# Shaping a nanobody against CutA

CutA is a divalent-cation tolerance protein, here from a bacterium of the Pseudomonadota. The site addressed by the nanobody spans a helical surface, several strands and the neighboring loops, and mixes charged and aromatic side chains.

Target sequence: MKNNAERCWVAYSTVDSHGRATALAHRLVDEQLVACVNIVGPVESVYRWQGKVEQTKEWMLMMKCSESQCEELKRALPRLHGYEVPELILLPIADGHVPYLDWIAASGKGAGA

Starting nanobody sequence: QVQLQESGGGLVQPGGSLRLSCAASGFTFSDYILSWVRQAPGEGREWVSYILKDGYLAHYADSVKGRFTIARDNVKNTLYLLMDSLKSDDTAVYYCARNPGRGRSLTNPDYLDVWGQGTQVTVSS

The predicted pose of the binder on its target:
């Protein structure tokens, strides 16, 4: 029975070095803001900034978190990140391996983690 | 008035050490990433190091990694650069600068919004 199970989310952010990605990932997990982080990179980021198209290398953080972690994550990540306008987008997980999803859902601070 | 003021520069022999300080006023120091940037004669500005808001992470240019240490004291509103094993090509004016995190780079000097007046470091025999 899954009456109290939360929806789980994938969240994405990016930073401009591997060292920062590693440090941010560890801090997010240590503060129980997410269940886990995958670091992917380098990736090429192409974006417009102040009237110019720029291209730079970044490292992606792919975060998995529970519904109950989302509001605090949205508040905390900009504080921890460093960019003025950091990427943070959240995508709901539609389906998956139930024991893995249950593990994510149990990662919130109020879940006895 | 938002201000940054560097001190501690001087003349030093190769292999020597210096400690630069940067006093900040007029803004909430702990809300900002702080950076050191240097400019040698006839050269462009070269990012040297930055440190995140609570000192959580420091990052260094490859040219100074292992020799320089950045630190911050959020109680005294002071940024430091400890420079060891100095070489002649470290000779430059060193600037303290405030980093608002604009764009997608923390190392581009064009994105720094407040600069100190600089302190001269000269490494020669």
């Amino acid at each position: 029975m899954k009456n109290n199970a939360e929806r789980c989310w994938v969240a994405y952010s990016t930073v401009d070095s591997h060292g920062r990605a590693t440090a941010l990932a560890h801090r997010l997990v240590d503060e129980q803001l997410v269940a886990c982080v995958n670091i992917v990179g380098p990736v090429e980021s192409v974006y417009r900034w102040q009237g110019k198209v720029e291209q730079t290398k970044e490292w992606m953080l792919m975060m998995k978190c529970s519904e109950s972690q989302c509001e605090e994550l949205k508040r905390a990540l900009p504080r921890l990140h460093g960019y003025e306008v950091p990427e943070l987008i959240l995508l709901p997980i539609a389906d998956g391996h139930v024991p893995y999803l249950d593990w994510i859902a149990a990662s919130g601070k109020g879940a006895g983690a | 008035q938002v201000q940054l003021q560097e001190s501690g520069g001087g003349l030093v022999q190769p292999g020597g050490s210096l400690r630069l300080s940067c006093a900040a006023s007029g803004f909430t120091f702990s809300d900002y990433i702080l950076s050191w940037v240097r400019q040698a004669p006839g050269e462009g500005r070269e990012w040297v190091s930055y440190i995140l808001k609570d000192g959580y992470l420091a990052h260094y240019a490859d040219s100074v990694k292992g020799r320089f240490t950045i630190a911050r004291d959020n109680v005294k509103n002071t940024l430091y650069l400890l420079m060891d094993s100095l070489k002649s090509d470290d000779t430059a004016v060193y600037y303290c600068a405030r980093n608002p995190g604009r764009g997608r780079s923390l190392t581009n000097p064009d994105y720094l919004d407040v600069w100190g007046q600089g302190t001269q470091v000269t490494v020669s025999s």

At the outset, the nanobody's CDR1 loop rests on CutA Gly82, CDR2 lies along the helix bearing CutA Arg20, Ala23 and Arg27, and CDR3 reaches CutA Tyr47, Trp49, Tyr83 and nearby acidic residues. Each mutant changes the nanobody and is compared with the working design, the best sequence up to that point. Every structure, and every gain, loss or lack of effect, is computed rather than measured.

## 1. Position 102

Changing arginine 102 to tyrosine is predicted to improve binding. The arginine in CDR3 lies against CutA Trp49, whereas the tyrosine meets both Trp49 and Glu84. An aromatic ring probably fits this surface well enough to outweigh the loss of a hydrogen bond from nanobody Tyr111 to CutA Glu54. This mutant becomes the working design.

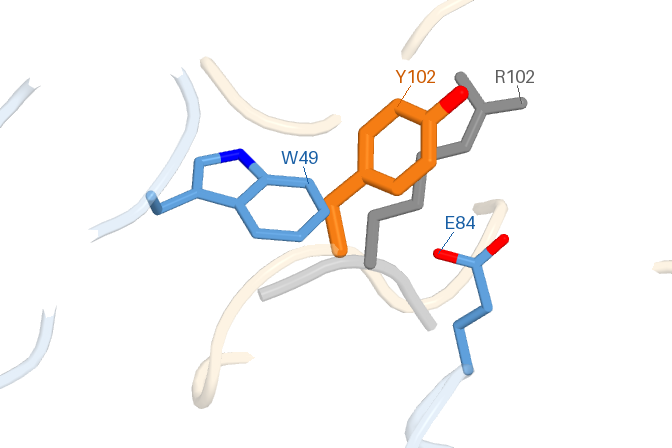
Arginine 102 (old side chain, gray) to tyrosine (new, orange), with CutA Trp49 and Glu84 in blue. Each close-up shows one of several predicted models, with close polar atoms joined by dashes; only those that persist from model to model count as bonds in the text.

## 2. Positions 102 and 106

Changing tyrosine 102 to phenylalanine and leucine 106 to arginine is predicted to impair binding severely. Nanobody Leu106 sits against CutA Gly82 and Tyr83, where a long, charged side chain may fit poorly. No reliable complex emerges, however, so this effect cannot be separated from the loss of the tyrosine hydroxyl. Neither change is kept.

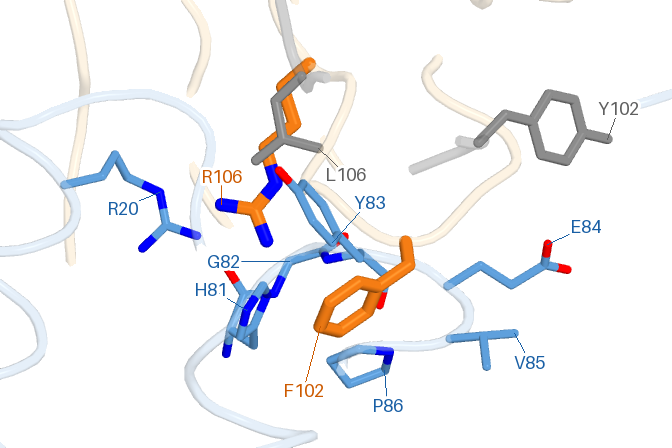
Leucine 106 to arginine and tyrosine 102 to phenylalanine, overlaid on the earlier pose near CutA Arg20, Tyr83 and Glu84.

## 3. Position 57

Changing leucine 57 to methionine is predicted to leave binding about the same. The leucine in CDR2 touches CutA Ala23, and the more flexible methionine also reaches Gly19 and Arg20. The wider contact brings no evident benefit, so the working design stands.

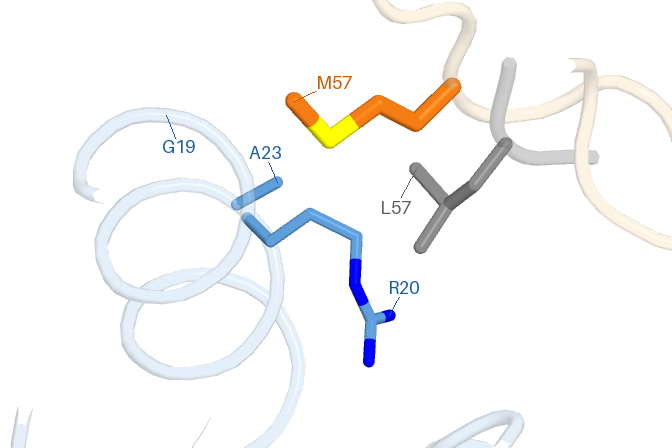
Leucine 57 to methionine, beside CutA Gly19, Arg20 and Ala23.

## 4. Positions 57 and 58

Pairing leucine 57 to methionine with alanine 58 to threonine is predicted to be harmless, but of no clear help. The methionine now lies across CutA Arg20, Ala23 and Leu24, while neither residue at nanobody position 58 keeps in contact with the target. The pair is set aside.

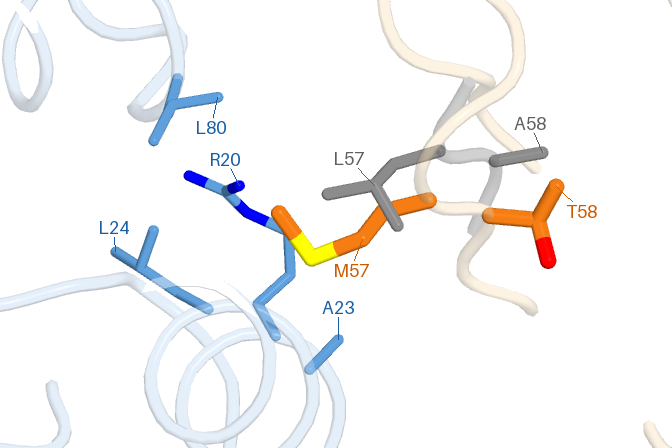
Leucine 57 to methionine and alanine 58 to threonine, with CutA Arg20, Ala23 and Leu24.

## 5. Positions 34 and 57

Combining leucine 34 to methionine with leucine 57 to methionine is predicted to boost binding. Nanobody Met57 covers the same residues as in mutant 3, so the difference points to position 34 in CDR1. That residue has no lasting target contact and may act by adjusting the loops: nanobody Tyr50 gains a hydrogen bond to CutA Asp16, and nanobody Tyr111 regains its bond to CutA Glu54. Both changes are kept.

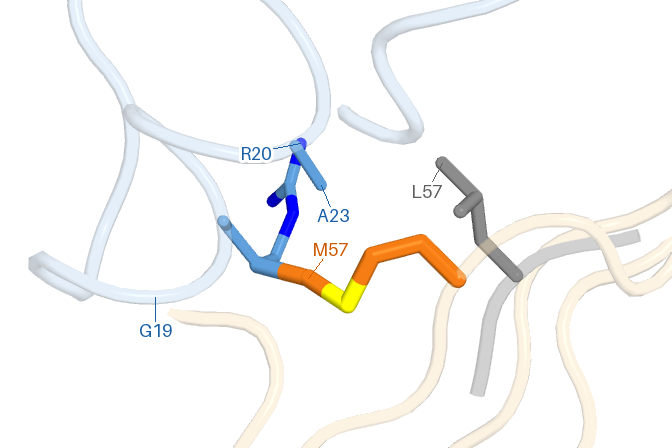
Leucine 57 to methionine, with CutA Gly19, Arg20 and Ala23.

## 6. Position 103

Changing glycine 103 to arginine is predicted to diminish binding sharply. The glycine only grazes CutA Tyr47, Trp49 and Tyr83, and the mutant cannot be placed reliably on the target. There may be too little room among these rings, or the loop may need glycine's backbone freedom. Glycine stays.

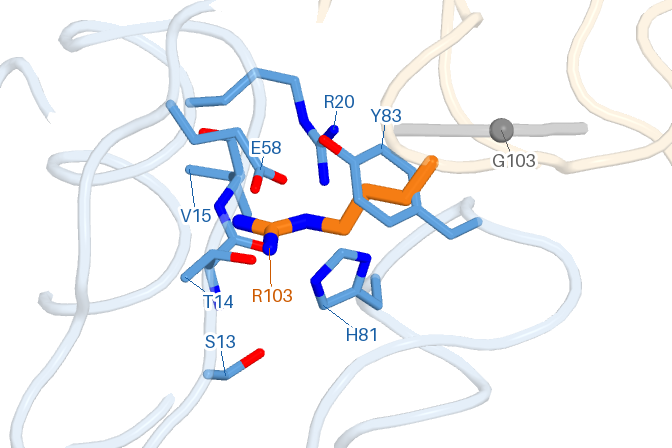
Glycine 103 to arginine, overlaid on the earlier pose near CutA Thr14, Glu58 and Tyr83.

## 7. Positions 58 and 107

The mutant with alanine 58 to threonine and threonine 107 to serine is expected to be a stronger binder. The new Thr58 brushes CutA Arg20, and Ser107 brushes CutA Asp16 as its predecessor does, while nanobody Asp54 loses its salt bridge to CutA Arg27. These contacts do not explain the gain. Both changes enter the working design.

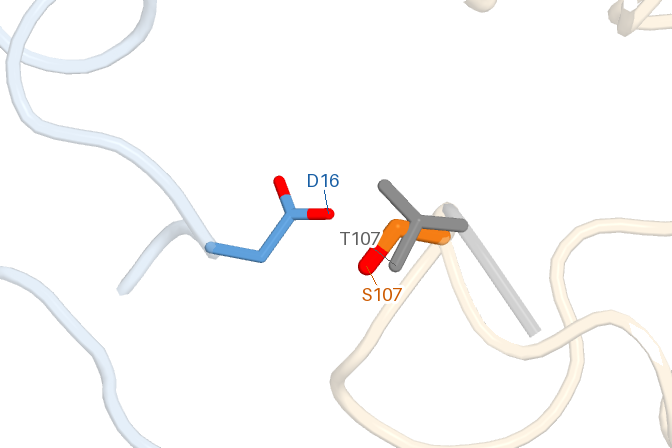
Threonine 107 to serine, beside CutA Asp16.

## 8. Positions 33 and 104

Changing isoleucine 33 to leucine and arginine 104 to asparagine is predicted to be harmful. Either residue at position 33 rests on CutA Gly82. The asparagine preserves the backbone hydrogen bonds to CutA Tyr47 and Tyr83 and bonds to Glu58, but gives up arginine's salt bridges to Glu58 and Glu87 and its hydrogen bond to Thr14. Lost charge pairing is the likelier cause, though it is not isolated. Both changes are dropped.

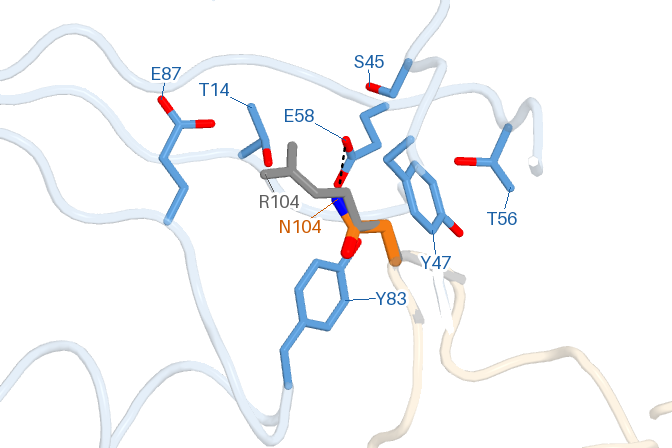
Arginine 104 to asparagine, among CutA Thr14, Tyr47, Glu58, Tyr83 and Glu87.

## 9. Positions 59 and 102

Changing histidine 59 to tyrosine and tyrosine 102 to arginine is predicted to impair binding greatly. Residue 59 shifts from CutA Ser17 to Arg20, and neighboring CDR2 contacts disappear, including the bond from nanobody Tyr50 to CutA Asp16. The restored arginine forms a salt bridge with CutA Glu84, but undoes the helpful change of mutant 1. Both changes may contribute, and neither is kept.

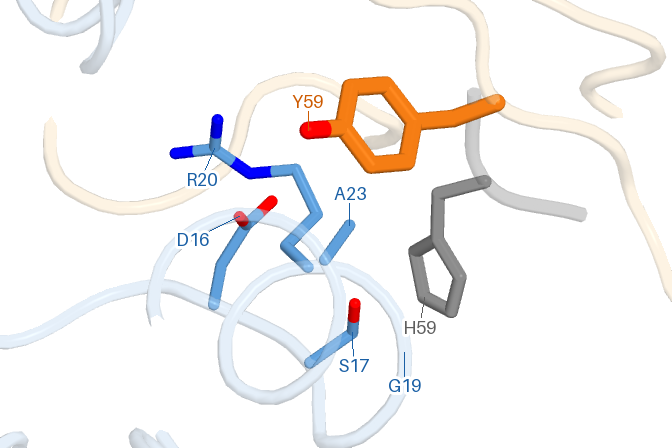
Histidine 59 to tyrosine, near CutA Asp16, Ser17 and Arg20.

## 10. Positions 59 and 105

Changing histidine 59 to asparagine and serine 105 to lysine is predicted to be helpful. The asparagine touches CutA Ser17 more lightly than histidine, and the lysine, like the serine, only skims CutA Asp16, Tyr47, Thr56 and Tyr83. Nanobody Tyr56 loses a hydrogen bond to the backbone of CutA Ala23. A positive charge may suit the acidic surroundings, but the contacts offer no clear explanation. Both changes are carried forward.

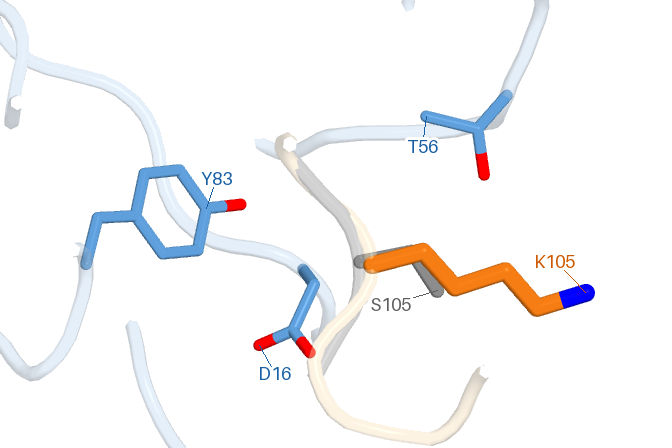
Serine 105 to lysine, with CutA Asp16, Thr56 and Tyr83.

## 11. Positions 103 and 111

The mutant with glycine 103 to aspartate and tyrosine 111 to phenylalanine is expected to be a much weaker binder. The aspartate bonds to CutA Tyr47 and meets Trp49, but nanobody Arg104 loses its bonds to CutA Thr14, Tyr47 and Glu87. The phenylalanine lacks the hydroxyl for bonding to CutA Glu54 and also leaves Trp49. Either disruption could be costly, and the working design stands.

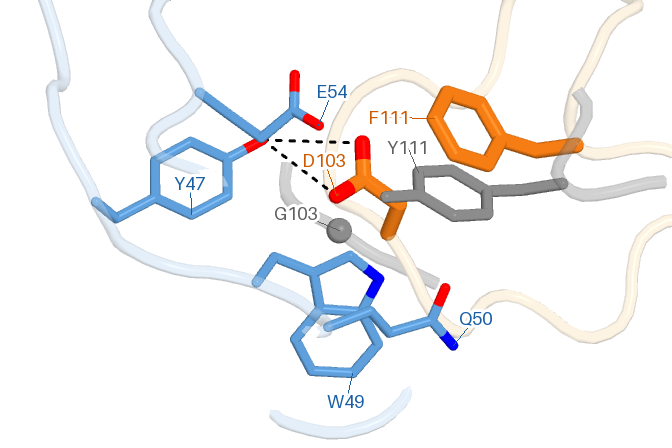
Tyrosine 111 to phenylalanine and glycine 103 to aspartate, with CutA Tyr47, Trp49 and Glu54.

## 12. Positions 52 and 100

Changing leucine 52 to valine and proline 100 to glutamine is predicted to be very harmful. Nanobody Leu52 spans CutA Arg20 and Gly82, while the proline lightly touches CutA Glu84. Valine may be too short, or glutamine may loosen CDR3, but without a dependable model of the complex both ideas remain conjecture. Neither change is retained.

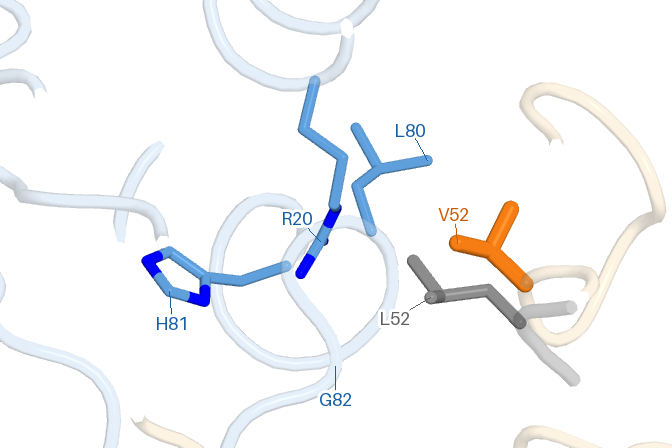
Leucine 52 to valine, near CutA Arg20, His81 and Gly82.

## 13. Positions 102 and 103

Changing tyrosine 102 to phenylalanine and glycine 103 to isoleucine is predicted to diminish binding greatly. The original pair lies by CutA Trp49, and the mutant finds no convincing binding position. A bulky residue at 103 is suspect in light of mutant 6, although the phenylalanine also appears in the much weaker mutant 2. Both changes are discarded.

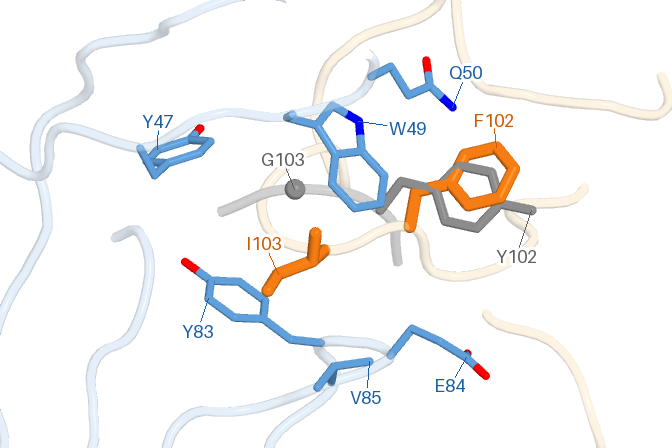
Glycine 103 to isoleucine and tyrosine 102 to phenylalanine, with CutA Tyr47, Trp49, Tyr83 and Glu84.

## 14. Positions 33 and 107

Changing isoleucine 33 to tyrosine and serine 107 to threonine is predicted to impair binding severely. The mutant's placement is uncertain. Earlier working designs accommodate the threonine beside CutA Asp16, which suggests that the greater problem is a large ring where isoleucine fits against CutA Gly82. The working design is unchanged.

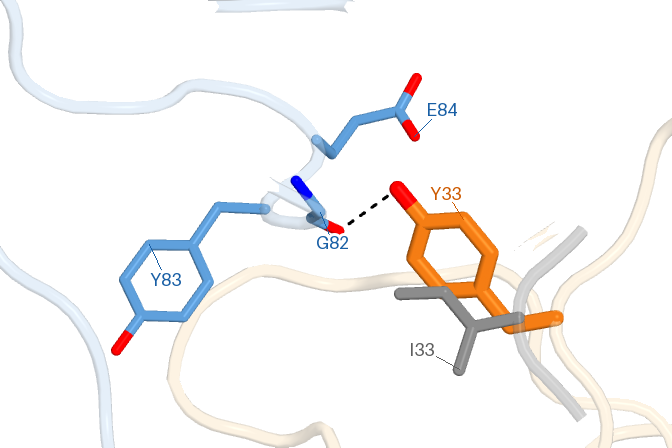
Isoleucine 33 to tyrosine, beside CutA Gly82, Tyr83 and Glu84.

## 15. Positions 59 and 102

With asparagine 59 to histidine and tyrosine 102 to glutamine, the nanobody is expected to be a far weaker binder. The histidine settles back against CutA Ser17, and the glutamine forms hydrogen bonds to CutA Trp49, Gln50 and Glu84. Such bonds compete with water and may not repay the loss of an aromatic ring, though the two changes are not separated here. Neither is kept.

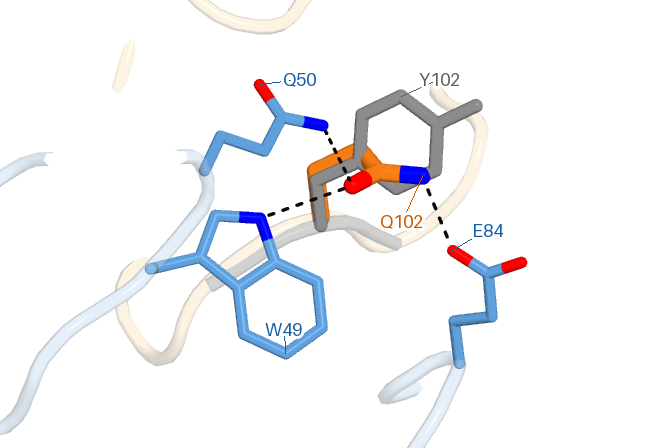
Tyrosine 102 to glutamine, with CutA Trp49, Gln50 and Glu84.

## 16. Position 103

Changing glycine 103 to leucine is predicted to be very harmful. The leucine presses against CutA Tyr83, and nanobody Lys105 gains a salt bridge to CutA Glu54. However, nanobody Tyr102 leaves CutA Glu84, and nanobody Arg104 loses its hydrogen bonds to CutA Thr14 and Tyr47. As in mutant 11, a side chain here appears to displace its neighbors. Glycine is retained.

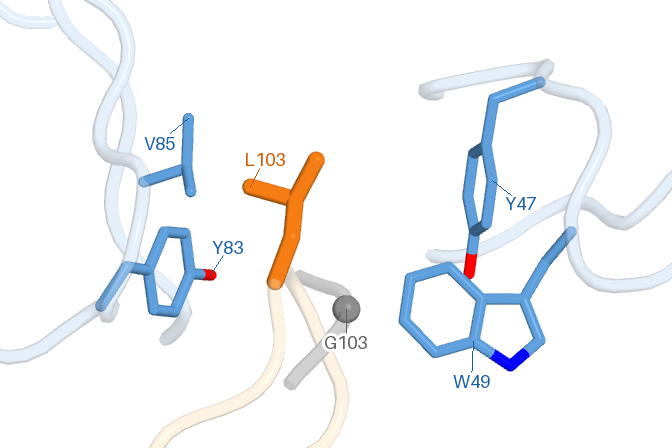
Glycine 103 to leucine, among CutA Tyr47, Trp49 and Tyr83.

## 17. Position 57

Changing methionine 57 to tyrosine is predicted to diminish binding. The ring trades contact with CutA Leu24 for Gly19 and bonds to the backbone of Arg20. Meanwhile, nanobody Tyr50 loses its hydrogen bonds to CutA Asp16 and Arg20, and nanobody Leu52 leaves CutA Gly82. The rigid ring seems to unsettle CDR2, so methionine stays.

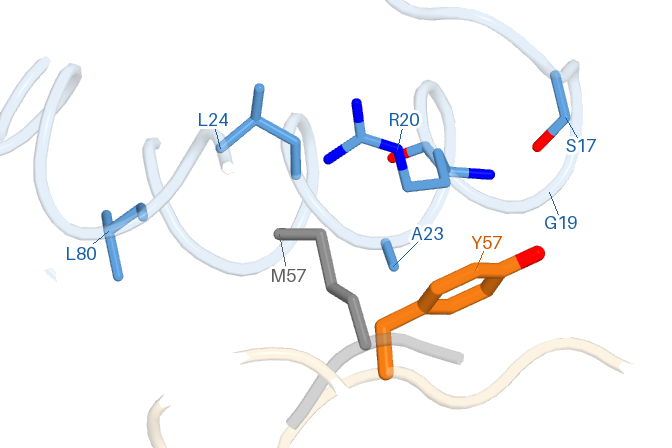
Methionine 57 to tyrosine, along CutA Gly19, Arg20, Ala23 and Leu24.

## 18. Position 104

Changing arginine 104 to proline is predicted to impair binding drastically. No trustworthy complex results. Proline cannot reproduce the salt bridges to CutA Glu58 and Glu87, and its constrained backbone, which lacks an amide hydrogen, probably also disturbs bonding to CutA Tyr47 and Tyr83. Arginine remains.

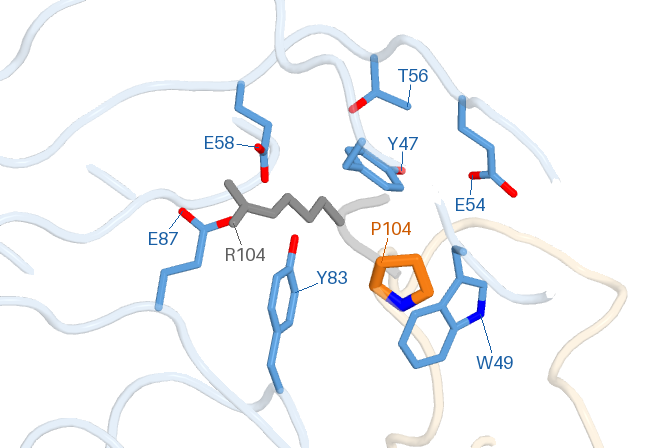
Arginine 104 to proline, with CutA Tyr47, Glu58, Tyr83 and Glu87.

## 19. Positions 101 and 111

Changing glycine 101 to serine and tyrosine 111 to leucine is predicted to diminish binding sharply. The glycine forms a backbone-to-backbone hydrogen bond with CutA Glu84, which serine might distort, and leucine cannot supply tyrosine's hydrogen bond to CutA Glu54. The mutant has no reliable placement, leaving the cause unresolved. Neither change is adopted.

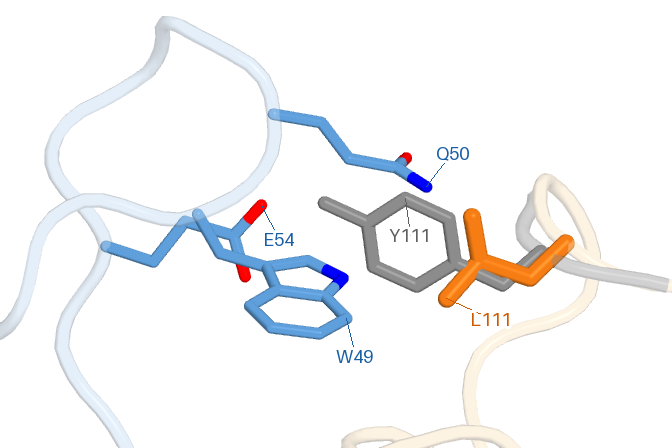
Tyrosine 111 to leucine, near CutA Trp49, Gln50 and Glu54.

## The resulting design

Mutant 10 is the best overall and is expected to be a much stronger binder than the starting nanobody. It carries the new residues Met34, Met57, Thr58, Asn59, Tyr102, Lys105 and Ser107.

Final sequence: QVQLQESGGGLVQPGGSLRLSCAASGFTFSDYIMSWVRQAPGEGREWVSYILKDGYMTNYADSVKGRFTIARDNVKNTLYLLMDSLKSDDTAVYYCARNPGYGRKLSNPDYLDVWGQGTQVTVSS

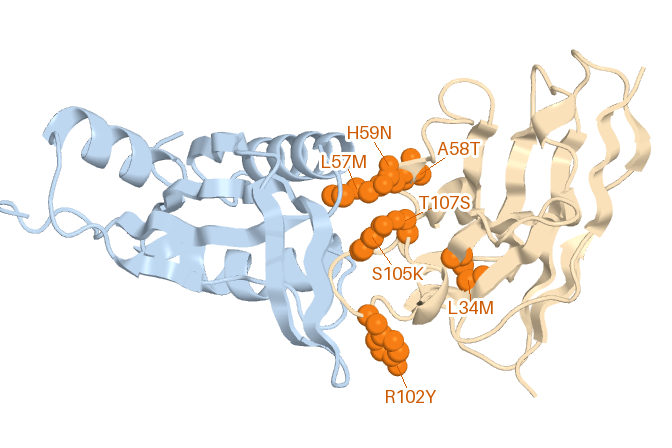
The final complex, with CutA in pale blue, the nanobody in pale orange and side chains that differ from the start as orange spheres.

## What CutA asks of a binder

The predictions favor an interface built around CDR3. Nanobody Arg104 brings a long, positive side chain to CutA Glu58 and Glu87 and makes backbone hydrogen bonds with CutA Tyr47 and Tyr83. Beside it, nanobody position 103 favors glycine, and position 102 favors tyrosine against CutA Trp49 and Glu84. Nanobody Gly101, Leu106 and Tyr111 also seem worth preserving, although each is changed only in a pair.

In the other loops, the models favor medium-sized hydrophobic side chains: isoleucine at 33 and leucine at 52 against CutA Gly82, and methionine or leucine at 57 against the helix. Nanobody Tyr50 adds hydrogen bonds to CutA Asp16 and Arg20, nanobody Asp54 and Tyr56 engage CutA Arg27, and nanobody Met34 appears to help indirectly.

The predictions argue against adding a side chain at nanobody position 103, removing the arginine at 104 or the tyrosine at 102, and placing a large ring at 57 or, probably, 33. They also disfavor new contacts won at the expense of the surrounding hydrogen bonds and salt bridges.